How can a binder cover a surface where oily side chains sit among acidic ones? Burying the first is favorable, while stripping water from the second has a cost. This site on large ribosomal subunit protein uL23 poses that problem across a stretch of helix, a neighboring loop and the C-terminal tail.

Target sequence: MKDPRDIIKRPIITENTMNLIGQKKYTFEVDVKANKTEVKDAVEKIFGVKVEKVNIMNYKGKFKRVGRYSGYTNRRKKAIVTLTPDSKEIELFEV

The starting design is a helical minibinder of 86 residues: SLFEELSEEFQEALERYPGNSEMLMRIVEELNERLDRDPSVKTINKLRFKILMLRVVYRRMPEDDPRRRKVRREIRELRREAAAAQ

A model of the two together, with the target as the first chain:
């Protein structure tokens, strides 16, 4: 199976995502090919937490044409990970 | 927004200076000063972001990096500030 660190790329930090931490919701950029189960397993393994659900958001990137070829570039996938009420917080974001 | 700008700059620094904890710490200090100058950001969120950057840098430090103790101390101090602010 893929290394969890290849699935979870980086935290997504905005005012909104920081405010969601109080609800045990954490937002990450993830591997574009990852599914909900892979994201859940990776987060639990990396951070030692219990995940209740994962919401996936797919972004297509920009449409580009090069010669007679065209397609989208810079596809991105984001995941909002919700922890169970009895889970510990993700240490990276603890105060 | 400020957080998006700082987060992108931090991510770029991580890519540009992998394994260079001295440079990463200088950049963290610069980003902290910019964050502190913005009164519109909630204090607890400022502290969360500062601690997050330090932890990300810490995780990338070799086990024998002499700056690890300093980073742990800085995180502890920020956590005390967060507790006082709540």
């Amino acid at each position: 199976m893929k290394d969890p660190r290849d699935i979870i790329k980086r935290p997504i930090i905005t005012e909104n995502t920081m405010n969601l931490i109080g609800q045990k919701k954490y937002t990450f950029e993830v591997d574009v090919k990852a599914n909900k189960t892979e994201v859940k397993d990776a987060v639990e393994k990396i951070f030692g937490v219990k995940v209740e659900k994962v919401n996936i958001m797919n972004y297509k990137g920009k449409f580009k044409r090069v010669g007679r070829y065209s397609g989208y570039t810079n596809r991105r996938k984001k995941a909002i990970v919700t922890l169970t009420p009895d889970s510990k917080e993700i240490e990276l974001f603890e105060v | 927004s400020l957080f998006e700008e700082l987060s992108e700059e931090f991510q770029e620094a991580l890519e540009r200076y992998p394994g260079n904890s001295e440079m990463l710490m200088r950049i963290v200090e610069e980003l902290n000063e910019r964050l502190d100058r913005d009164p519109s950001v909630k204090t607890i969120n400022k502290l969360r972001f500062k601690i997050l950057m330090l932890r990300v840098v810490y995780r990338r430090m070799p086990e024998d990096d002499p700056r690890r103790r300093k980073v742990r101390r800085e995180i502890r101090e920020l956590r005390r500030e967060a507790a006082a602010a709540q």

Every structure and outcome here comes from a prediction model, and no binding has been measured. Each candidate is made from the best design so far and compared with it.

## Candidate 1: R55Y

Binder R55, in helix 3, lies against target E91 and L92 and hydrogen-bonds to the backbone of E91, L92 and E94. Replacing it with tyrosine gives a predicted loss, so arginine stays. The candidate cannot be placed reliably on the target, leaving its contacts unknown. A flexible, positive side chain probably suits the acidic tail better than a neutral ring.

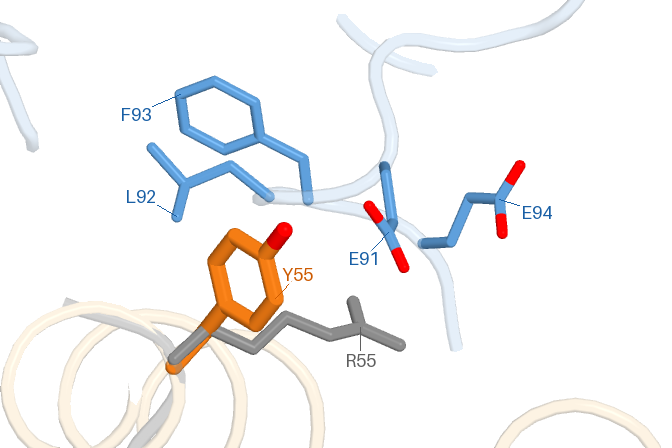
R55Y laid onto the earlier design's pose, with the old side chain gray, the new one orange, and target E91, L92, F93 and E94 blue. Each close-up shows one of several predicted models, with close polar atoms joined by dashes; the description keeps to bonds found in a majority of the models.

## Candidate 2: S1D

S1, at the binder's N-terminus, has no lasting contact with the target. Aspartate brings a predicted gain and is carried forward. D1 rests on target T14 and hydrogen-bonds to the backbone of target E15, while binder N45 loses its hydrogen bond to that glutamate. Target E15 begins a helix, where free backbone NH groups often welcome a carboxylate, and this may outweigh the repulsion between the acids.

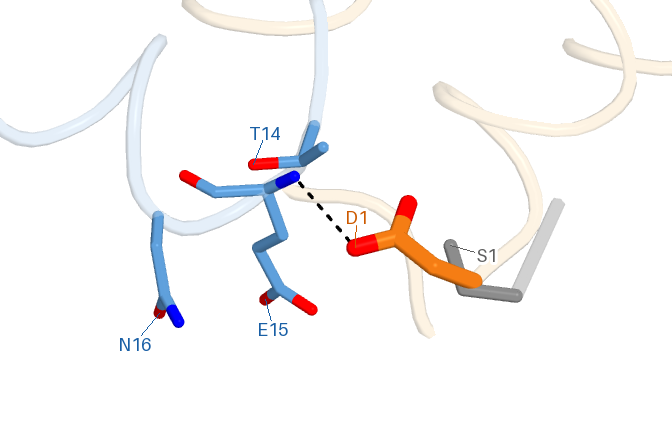
S1D beside target T14, E15 and N16.

## Candidate 3: M25L

Binder M25 sits in helix 2 and does not engage the target. With leucine the prediction is essentially unchanged, and methionine is retained. L25 also stays out of the interface, which probably explains why this exchange of hydrophobic residues matters so little.

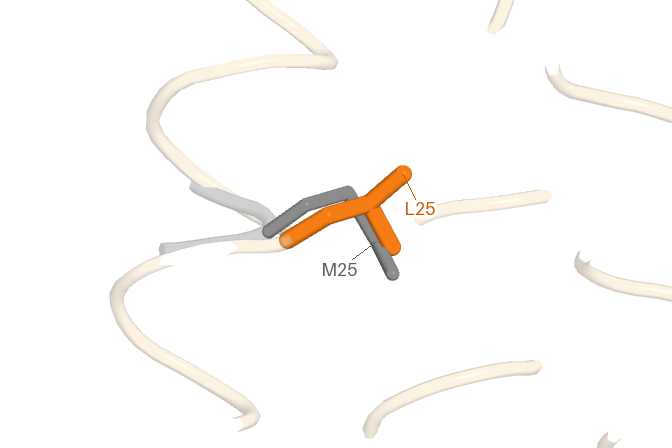
M25L, with no target residue near enough to be drawn.

## Candidate 4: L52W

In the best design so far, L52 of helix 3 touches target F93. Tryptophan causes a large predicted loss and is dropped. W52 reaches target P11, I13 and L92 instead. Meanwhile binder I51 leaves target V95, and binder R55 loses its contact with target L92 and its hydrogen bond to the E94 backbone. The bulky indole seems to find its new partners at the cost of unseating the tail.

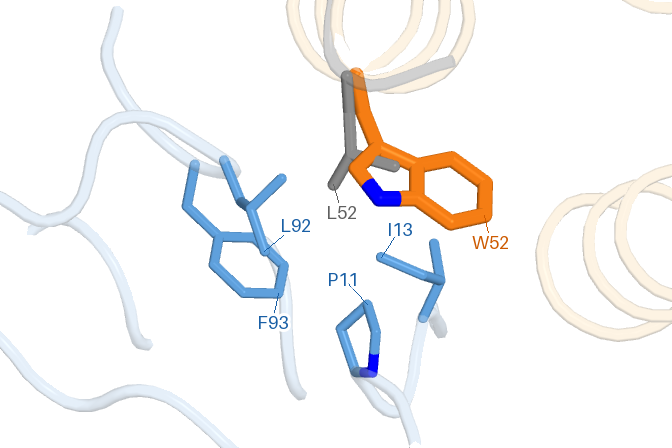
L52W among target P11, I13, L92 and F93.

## Candidate 5: S7A

This replacement removes the hydroxyl from binder S7, which faces target I13 from helix 1. The result is a predicted gain, and A7 is kept. The pose shifts, and A7 touches both I13 and F93 of the target. Binder F10 and L14 also reach F93, and binder F3 gains target M18, although binder R48 parts from M18 and V95. A small, nonpolar, helix-favoring residue plausibly lets a hydrophobic cluster close around the target's ring.

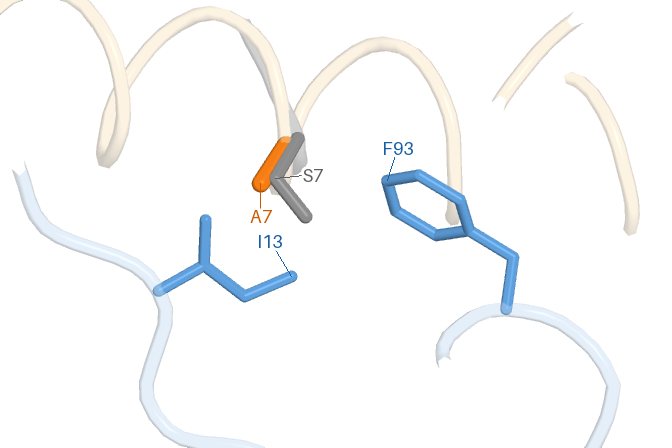
S7A near target I13 and F93, with the old binder laid onto the new pose.

## Candidate 6: E4H+L52F

Binder E4, in helix 1, touches target T14, while binder L52 now meets target M18, L92 and F93. Together the replacements produce a predicted loss, and neither is kept. H4 only grazes target I13 and T14. F52 retains leucine's partners and adds target I21, but binder L14 loses target F93 and binder R59 loses target E94. As with tryptophan, a ring at position 52 may disturb the tail, though the histidine could also be responsible.

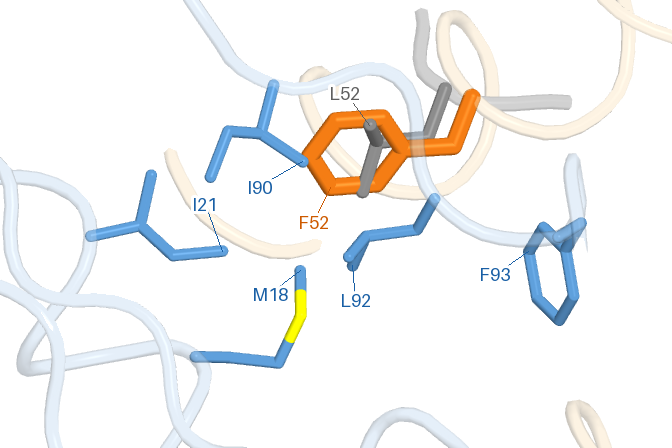
L52F with target M18, I21, I90, L92 and F93.

## Candidate 7: F3M

The ring of binder F3, early in helix 1, lies across target T14, E15 and M18. A predicted loss follows its replacement by methionine, so F3 remains. M3 touches the same residues, but the pose moves. Binder I44 and R48 pick up target V95, and R48 regains M18, while binder A7, F10 and L14 all lose target F93. The rigid ring may help hold helix 1 in a favorable orientation.

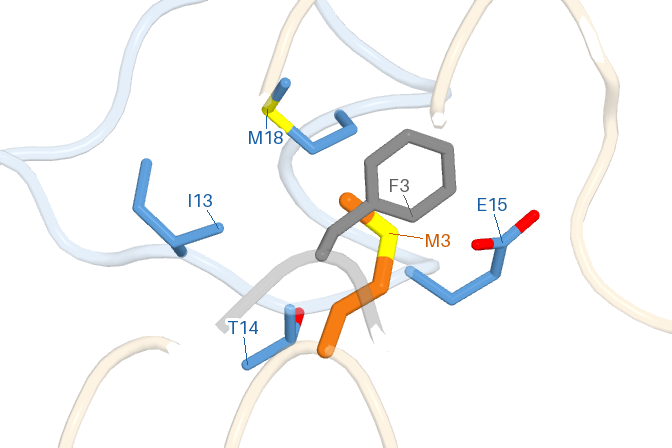
F3M next to target I13, T14, E15 and M18.

## Candidate 8: F10M+L52Q

Binder F10 contacts target F93 from helix 1, and binder L52 contacts target M18, L92 and F93 from helix 3. This pair yields a predicted gain, and both replacements join the best design so far. M10 keeps the contact with F93. Q52 lies along target E91, L92 and F93 and hydrogen-bonds to the backbone of I90 and L92.

Loops often leave backbone groups unpaired, and glutamine's amide can both donate and accept hydrogen bonds without the bulk of a ring. That is a reasonable explanation, but neither replacement is tested alone, so the credit belongs to the pair.

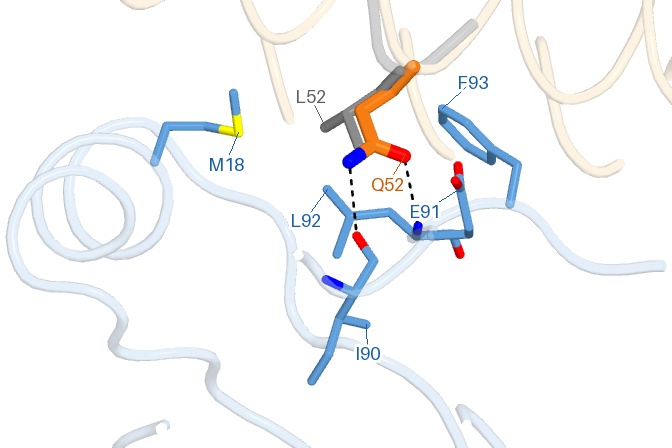
L52Q alongside target M18, I90, E91, L92 and F93.

## Candidate 9: D1T

Binder D1 touches target T14 and bonds to the backbone of target E15, close to that residue's negative charge. Neutral threonine gives a predicted loss, and D1 stays. T1 makes no persistent contact, although binder N45 gains a contact with target N19 and binder R48 bonds to the target M18 backbone. Relief from charge repulsion apparently does not repay the loss of aspartate's interactions.

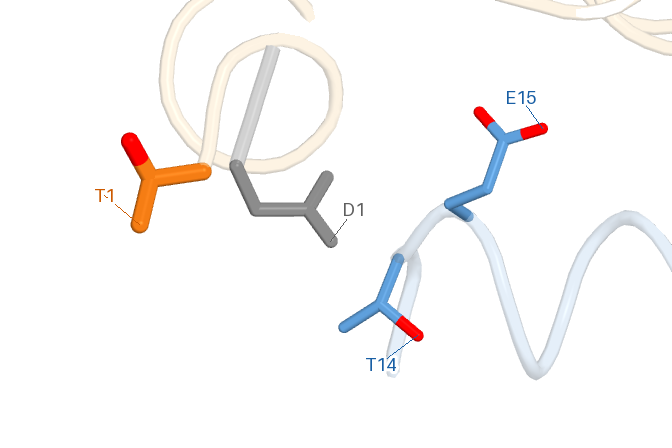
D1T near target T14 and E15.

## Candidate 10: D1L+E4Y

Both replacements remove an acid from the binder: D1, which holds target T14 and the E15 backbone, and E4, which now only brushes target I13 and T14. The predicted loss is large, and the pair is discarded. L1 finds no stable partner, and Y4 scarcely reaches I13. Binder F3 gains target I13 and binder N45 bonds to target E15. Losing the D1 hydrogen bond probably contributes, but the contacts do not explain the size of the loss.

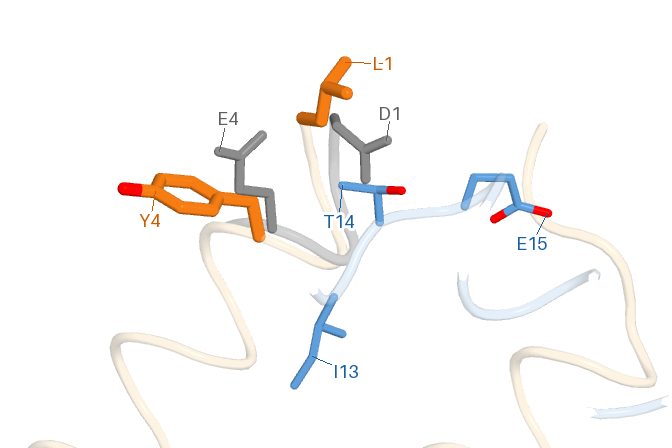
D1L+E4Y with target I13, T14 and E15.

## Candidate 11: D1S+E15A

Binder D1, the partner of target T14 and E15, returns to serine. The binder's own E15, in helix 1 and without a regular target contact, becomes alanine. This combination shows a predicted loss and is set aside. Neither new residue engages the target. Binder F3, Q11 and N45 gain contacts with target I13, F93 and E15, respectively. The missing aspartate is the likelier cause, though this candidate cannot separate the replacements.

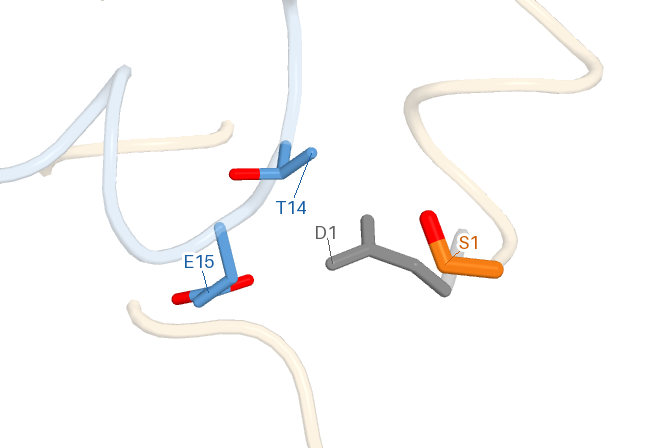
D1S beside target T14 and E15.

## Candidate 12: D1N

Asparagine has nearly the shape of binder D1, which sits against target T14 and bonds to the target E15 backbone. The replacement leads to a predicted loss and is not adopted. N1 still touches T14, and binder F3 gains target I13, but the backbone hydrogen bond is gone. Since size hardly changes, the comparison suggests that the charged carboxylate is what matters.

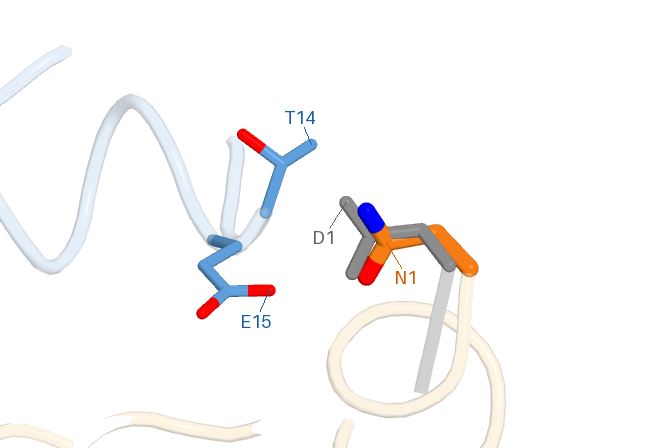
D1N with target T14 and E15.

## Candidate 13: F3N

Here a small amide replaces the binder ring that covers target T14, E15 and M18. The outcome is a predicted loss, so phenylalanine stays. N3 touches T14 and hydrogen-bonds to target E15 but does not reach M18. Binder E4 forms a backbone-to-backbone bond with target I13, and binder K42 bonds through its backbone to target E15 and touches N19. These additions seem a poor exchange for a broad aromatic face, which methionine also lacks.

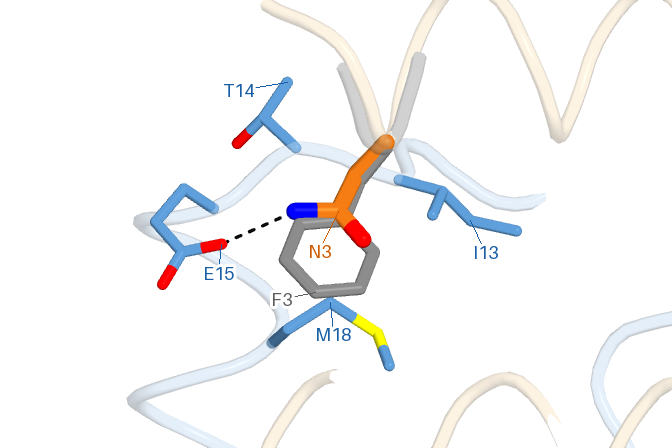
F3N among target I13, T14, E15 and M18.

## Candidate 14: L14F

Binder L14, in helix 1, belongs to the cluster around target F93. Phenylalanine brings a predicted loss, and leucine is retained. F14 still touches F93, so the contacts offer no clear explanation. The larger, flatter side chain may simply fit less comfortably.

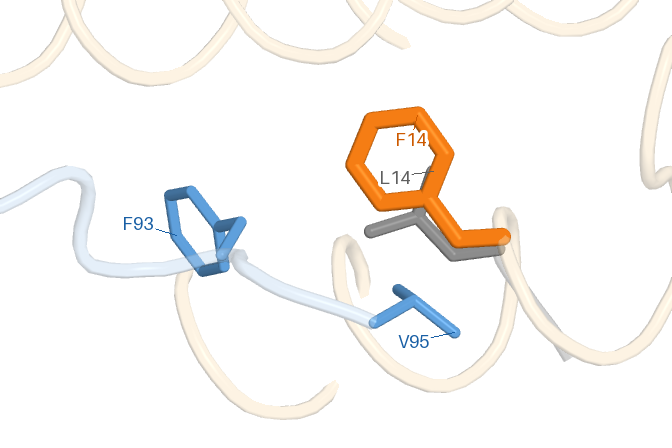
L14F near target F93 and V95.

## Candidate 15: E4M

Binder E4 makes only glancing contact with target I13 and T14. Methionine leaves the prediction about level and is not carried forward. M4 just skims I13, suggesting that this position lies at the rim of the interface, where its charge counts for little.

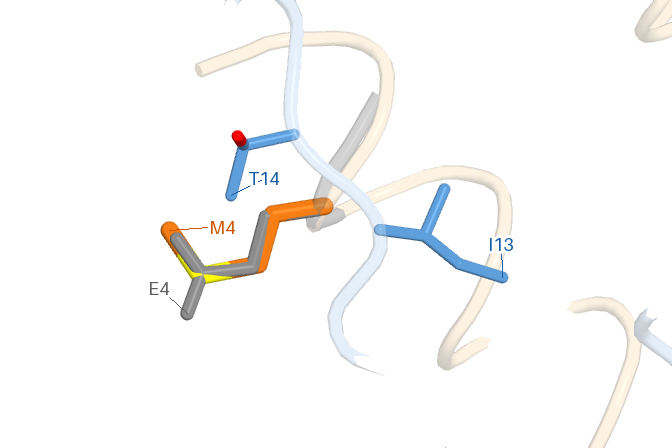
E4M beside target I13 and T14.

## Candidate 16: D1S

Serine alone now replaces binder D1, the residue on target T14 and the E15 backbone. A predicted loss results, and aspartate stays. S1 makes only faint contact with T14 and lacks the hydrogen bond. Binder F3 gains target I13, and binder N45 and R48 bond to target E15 and the M18 backbone, respectively, apparently without compensating. D1S could therefore account for the loss in candidate 11 without help from E15A.

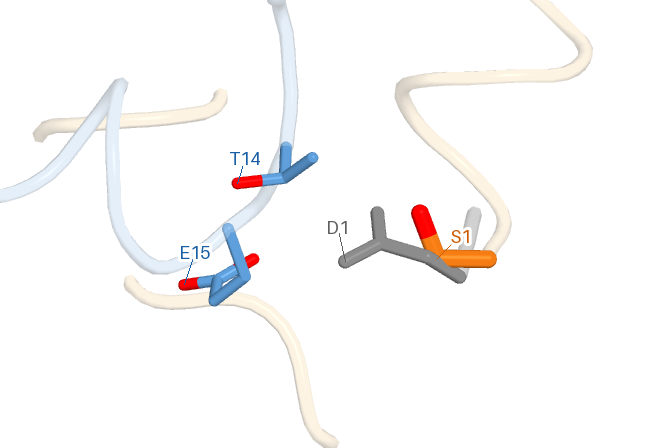
D1S shown with target T14 and E15.

## The final design

The best design overall is candidate 8, which carries S1D+S7A+F10M+L52Q. It shows a large predicted gain over the start, and its interface is modelled with confidence.

Final sequence: DLFEELAEEMQEALERYPGNSEMLMRIVEELNERLDRDPSVKTINKLRFKIQMLRVVYRRMPEDDPRRRKVRREIRELRREAAAAQ

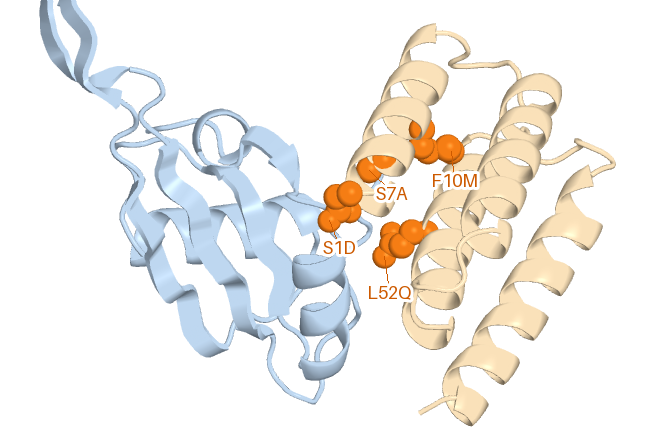
The whole final complex, with the target pale blue, the binder pale orange, and side chains that differ from the start as orange spheres.

## What this target wants

The predictions favor a hydrophobic pocket around target F93, lined by binder A7, M10 and L14 from helix 1 and F49, M53 and V56 from helix 3. Position 7 does better small and nonpolar, and position 14 does better with leucine than with a ring. Nearby, an aromatic residue at binder position 3 covers target T14, E15 and M18.

Around this core, the favored polar side chains pair with the target's backbone: aspartate at position 1 with target E15, and glutamine at position 52, tested only together with M10, with target I90 and L92. In the final model, binder R55 and R59 form salt bridges with target E91, binder R79 pairs with target E89, and binder K42 and N45 hydrogen-bond to target N19. Of these last positions, only 55 is probed by a replacement.

The predictions argue against giving up the carboxylate at position 1 or the ring at position 3, and against aromatic residues at positions 14, 52 and 55, above all tryptophan at 52. They favor a binder that encloses target F93 without crowding it and offers polar partners to the backbone and acids around it.